The target is an acyl carrier protein from Caulobacterales.

Target sequence: MAQMIPSDDELFDVISKEALIDRATLTREANLEDLGIASLDVISVLFEVEERYGIVVEAEELSDCKTLGELMDKLKDRAQAAASV

Starting nanobody, numbered sequentially along the chain: DVQLVESGGGLVQAGGSLRVSCAASGRISSRYIMGWFRQAPGKEREFVAAINWSSGSAYYADSVKGRFTISRDSAKNTVYLQMNSLKPEDTAVYYCAADDRSLRRRKGVDDFFDYWGQGTQVTVSS

Every structure and binding effect described here is computed, not measured.

## Trial 1: Positions 104 and 113

In the binder's CDR3, Arg104 forms a salt bridge with target Glu18 and a hydrogen bond to Ser44, while Phe113 rests on target Leu40. What do R104Y and F113M do?

The pair scores below the starting design, which remains the running best. No reliable pose emerges, so either the lost charge or the lost ring could be responsible.

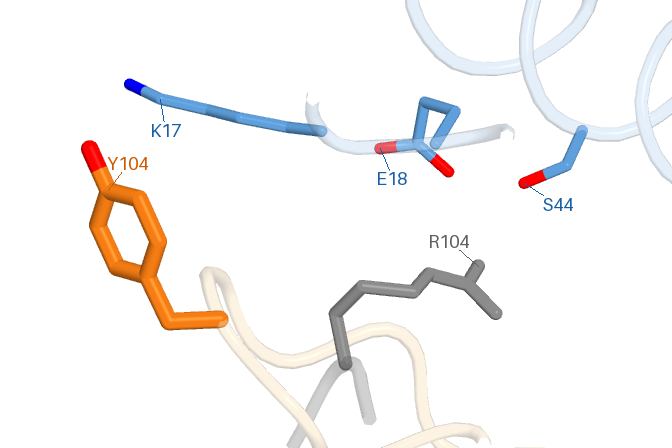
R104Y overlaid on the earlier pose near target Lys17, Glu18 and Ser44, with the old side chain gray, the new one orange and target residues blue. Only one of the repeated predictions is pictured each time, with dashes for its possible hydrogen bonds; the description keeps to bonds found in a majority of the models.

## Trial 2: Positions 31 and 112

Binder Arg31, in CDR1, pairs with target Glu48 and Glu51, and CDR3's Phe112 lies against target Leu40 and Ser44. How do R31N and F112I fare?

The modelled interaction is about unchanged, and neither swap is kept. Asn31 only grazes target Glu51, Ile112 still meets Leu40, and binder Arg101 gains a salt bridge to Glu18, which may offset the losses.

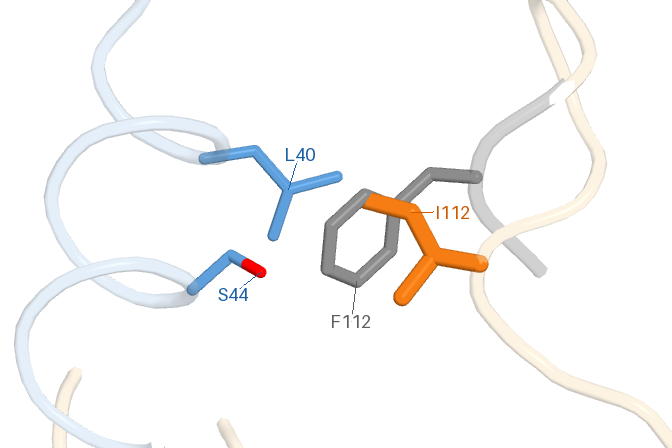
F112I beside target Leu40 and Ser44.

## Trial 3: Positions 31 and 57

What if R31M replaces that same arginine while S57D replaces a CDR2 serine that hydrogen-bonds to target Glu50?

The predicted loss is large, and the binding mode is uncertain. Since Arg31 could be given up in trial 2, suspicion falls on Asp57, whose negative charge might repel target Glu50, though neither swap is isolated.

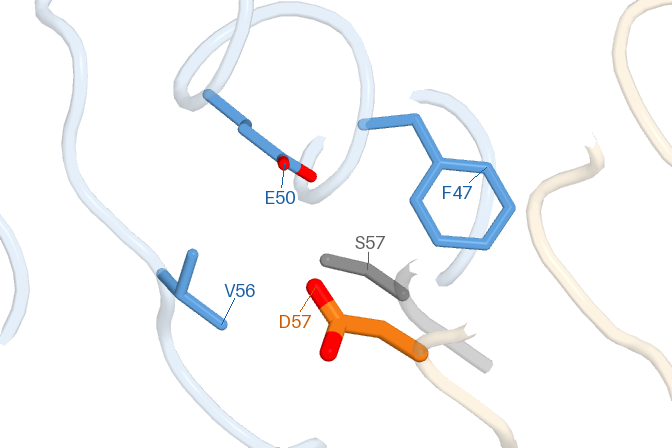
S57D with target Phe47, Glu50 and Val56.

## Trial 4: Positions 33, 101 and 107

Binder Ile33 (CDR1) and Arg101 (CDR3) both lean on target Phe47, and Arg101 also pairs with Glu48 and Glu51. CDR3's Lys107 brushes target Leu20. What follows from I33V, R101V and K107F?

This variant scores far below the running best and yields no dependable pose. Removing Arg101's charge from an acidic patch is a plausible cause, but the three swaps cannot be separated.

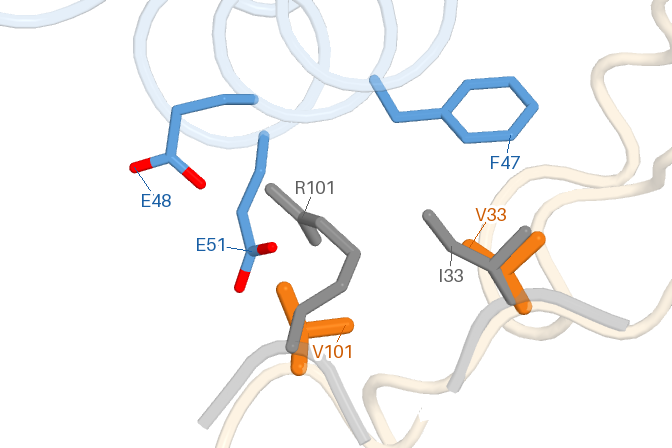
R101V and I33V overlaid on the earlier pose, with target Phe47, Glu48 and Glu51.

## Trial 5: Positions 52 and 101

CDR2's Asn52 touches target Phe47 and hydrogen-bonds to Glu50. What happens when N52T accompanies R101K, which keeps the charge facing target Glu48 and Glu51?

The modelled interaction gets weaker, with no clear placement of the binder. Lysine may not reproduce arginine's broad, hydrogen-bonding tip, or the branched threonine may fit poorly.

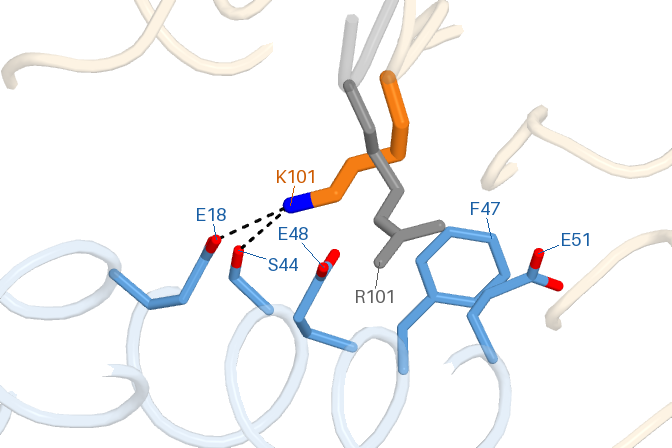
R101K with target Glu18, Ser44, Phe47, Glu48 and Glu51.

## Trial 6: Positions 33, 51 and 107

Binder Ile33 sits against target Phe47, while CDR2's Ile51 only skims that ring and Lys107 skims target Leu20. How does the design respond to I33F, I51D and K107I?

The combination is expected to hurt badly. There is no trustworthy pose to explain it, but Phe33 may crowd the target's ring, and Asp51 brings negative charge toward an acidic surface.

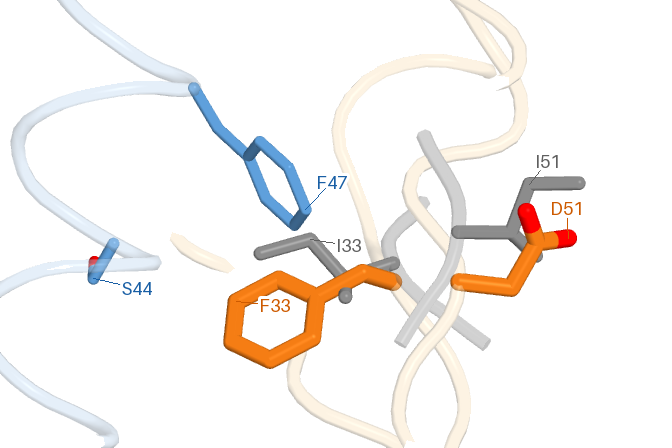
I33F and I51D near target Ser44 and Phe47.

## Trial 7: Positions 51 and 52

Binder Ile51 lies at the fringe of target Phe47, and Asn52 contacts both that ring and Glu50. What do I51Q and N52R bring?

They bring a predicted gain and form the new running best. Gln51 stays peripheral, while Arg52 lies along target Phe47 and forms salt bridges with Glu50 and Glu51. Binder Arg101 trades target Glu51 for Glu18 and hydrogen-bonds to Ser44. Better charge pairing may contribute, but neither swap can claim the gain alone.

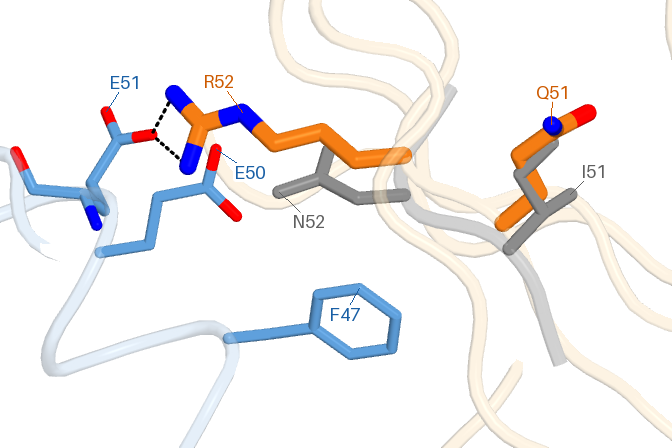
N52R and I51Q with target Phe47, Glu50 and Glu51.

## Trial 8: Positions 52, 101 and 112

Binder Arg52 now pairs with target Glu50 and Glu51, Arg101 pairs with Glu18 and Glu48, and Phe112 covers Leu40 and Ser44. Where do R52Y, R101N and F112H lead?

The modelled interaction gets much weaker, and the pose is unresolved. Stripping both arginines from a glutamate-rich face is a likely reason.

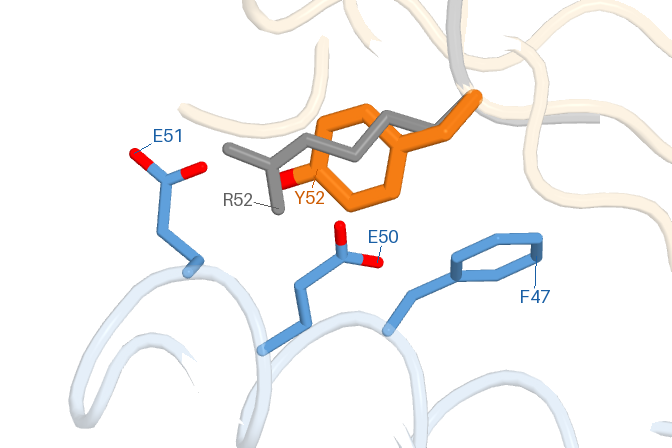
R52Y overlaid on the earlier pose, with target Phe47, Glu50 and Glu51.

## Trial 9: Position 57

Binder Ser57 hydrogen-bonds to target Glu50. What difference does the added methyl group of S57T make?

This swap scores above the running best and is carried forward. Thr57 retains the bond and also nestles against target Phe47, Glu50 and Val56. It probably helps by adding close contact without giving up the hydroxyl.

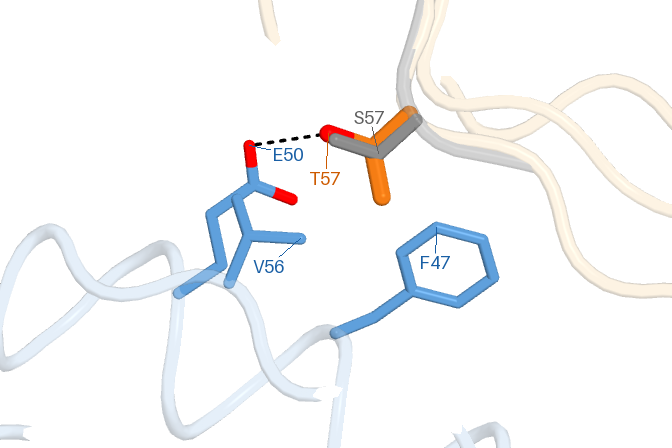
S57T with target Phe47, Glu50 and Val56.

## Trial 10: Positions 33, 104 and 112

Binder Ile33 contacts target Phe47, Arg104 pairs with Glu18, and Phe112 rests on Leu40 and Ser44. What is the effect of I33V, R104P and F112R?

Together they are expected to help, and all three join the running best. Val33 still meets target Phe47, while Arg112 keeps contact with Leu40 and adds a salt bridge to Asp41. Pro104 makes no lasting contact, but binder Arg105 now reaches target Leu20 and the backbone of Glu18. Binder Arg52 loses a bond to target Phe47's backbone. The new charge pair or a reshaped CDR3 could explain the gain.

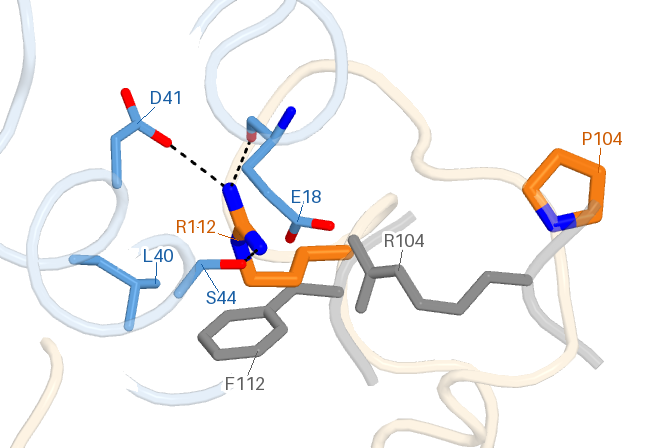
F112R and R104P with target Glu18, Leu40, Asp41 and Ser44.

## Trial 11: Position 52

Binder Arg52 lies on target Phe47 and pairs with Glu50 and Glu51. What does restoring the asparagine with R52N do?

The variant scores about level, so the running best keeps Arg52. Asn52 touches target Phe47 and hydrogen-bonds to Glu50, and binder Arg101 settles onto the same ring. A neutral hydrogen bond apparently serves here about as well as the salt bridges, which cautions against crediting trial 7 to charge alone.

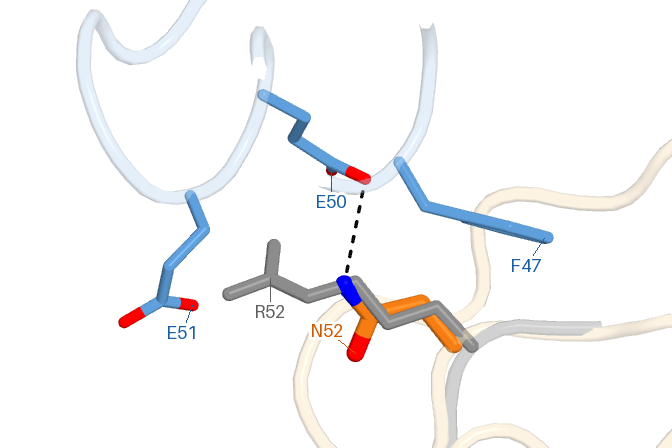
R52N with target Phe47, Glu50 and Glu51.

## Trial 12: Positions 52, 59 and 101

CDR2's Tyr59 spans target Ile43, Leu46 and Phe47 and hydrogen-bonds to the backbone of Val57. Binder Arg52 and Arg101 engage the target's glutamates. How do R52T, Y59V and R101Y fare?

The result is a large predicted loss. The binder shifts: Val59 meets target Ser39, Val42 and Ile43, while Thr52 and Tyr101 gather around Ile43 and Phe47. Framework Phe37 loses target Leu40, and framework Phe47 loses Ile43. The new nonpolar contacts seem unable to replace the salt bridges and Tyr59's fit.

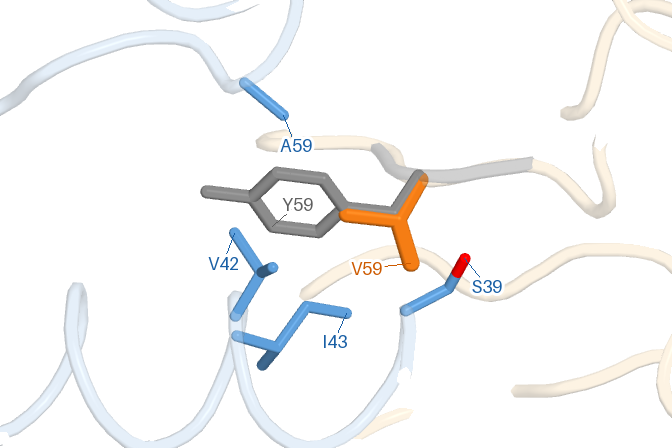
Y59V, with the old binder overlaid on the new pose, near target Ser39, Val42, Ile43 and Ala59.

## Trial 13: Positions 33, 52 and 109

Binder Val33 and Arg52 share target Phe47, with Arg52 also reaching Glu50 and Glu51. CDR3's Val109 has no stable contact. What comes of V33I, R52S and V109S?

The modelled interaction gets weaker. Ile33 and Ser52 still touch target Phe47, and Ser109 stays clear of the target, but position 52 no longer bonds to Glu50. Binder Arg101 gains target Glu51 but loses Ser44, and Arg105 loses Glu18's backbone. These missing polar links may account for the decline.

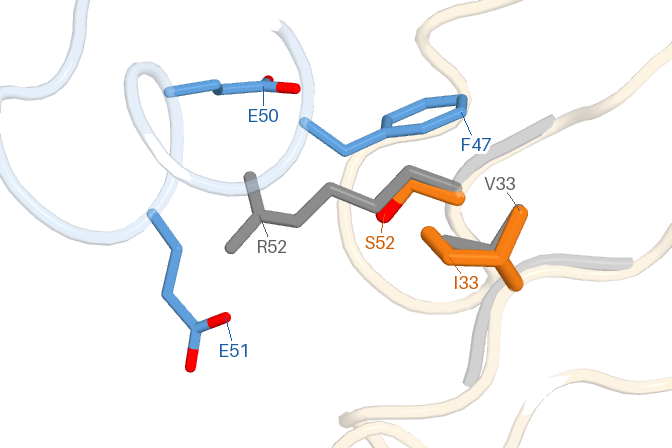
R52S and V33I with target Phe47, Glu50 and Glu51.

## Trial 14: Positions 105 and 107

Binder Arg105 contacts target Leu20, bonds to Glu18's backbone and pairs with Asp41, while Lys107 just grazes Leu20. How do R105N and K107V compare?

Predicted binding hardly moves, and the swaps are set aside. Asn105 keeps target Leu20 and bonds to Lys17's backbone instead, Val107 remains marginal, and binder Arg112 slips off Leu40. Neither positive charge seems essential.

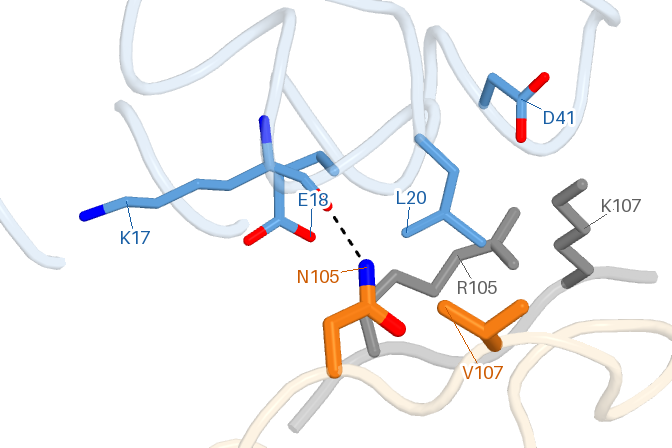
R105N and K107V with target Lys17, Glu18, Leu20 and Asp41.

## Trial 15: Position 101

Binder Arg101 links target Glu18 and Glu48 and hydrogen-bonds to Ser44's side chain and backbone. What does R101S do by itself?

It scores far below the running best. Ser101 makes no consistent contact, presumably because it is too short and lacks the charge. This single swap suggests that losing Arg101 also contributed to the earlier declines involving it.

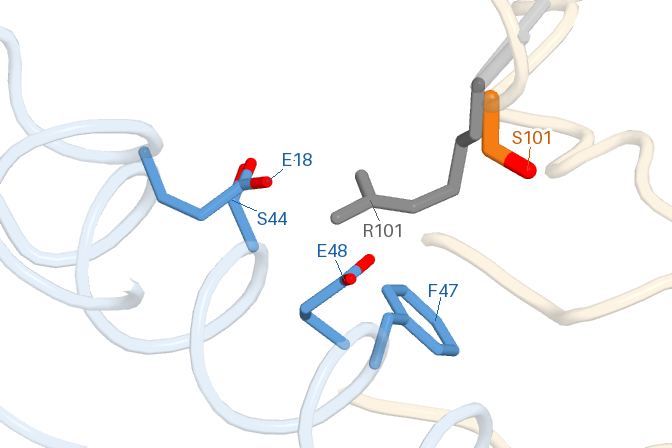
R101S with target Glu18, Ser44, Phe47 and Glu48.

## Trial 16: Positions 52 and 107

Binder Arg52 engages target Phe47, Glu50 and Glu51, and Lys107 sits at the edge of Leu20. What happens with R52G and K107E?

The pair is expected to hurt and is not kept. Gly52 hardly reaches target Phe47, and Glu107 has no regular partner. Losing the link to target Glu50, loosening CDR2 or adding negative charge could each play a part.

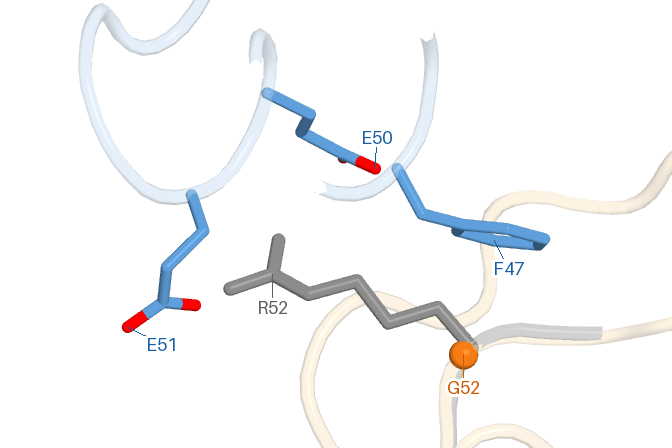
R52G with target Phe47, Glu50 and Glu51.

## What the target wants

The best design overall comes from trial 10 and carries I33V, I51Q, N52R, S57T, R104P and F112R. It scores far above the start, with moderate confidence in the modelled interface.

Final sequence: DVQLVESGGGLVQAGGSLRVSCAASGRISSRYVMGWFRQAPGKEREFVAAQRWSSGTAYYADSVKGRFTISRDSAKNTVYLQMNSLKPEDTAVYYCAADDRSLPRRKGVDDRFDYWGQGTQVTVSS

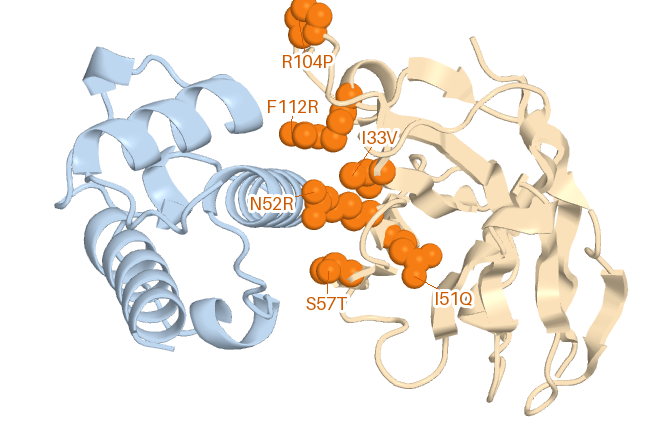
The final complex, with the target pale blue, the binder pale orange and side chains that differ from the start as orange spheres.

The predictions favor a binder that covers the target's nonpolar helical patch and meets the surrounding acids with positive charges or hydrogen-bond donors. The clearest preference is for arginine at binder position 101, reaching target Glu18, Glu48 and Ser44. At binder 57, threonine improves on serine beside target Glu50. At binder 52, arginine and asparagine do about equally well, each touching target Phe47 and bonding to Glu50.

In the final model, binder Val33, Ala50 and Tyr59 also surround target Phe47, while framework Phe37 and Phe47 cover target Leu40. Binder Arg112 suits the boundary between target Leu40 and Asp41, and Lys65 pairs with target Glu60, though none of these is tested alone. Binder positions 31, 105 and 107 appear more tolerant.

Above all, the predictions argue against replacing Arg101. With less certainty, since these swaps come in combinations, they also disfavor adding acidic residues near this face, enlarging binder position 33, shrinking Tyr59, or leaving position 52 unable to bond to target Glu50.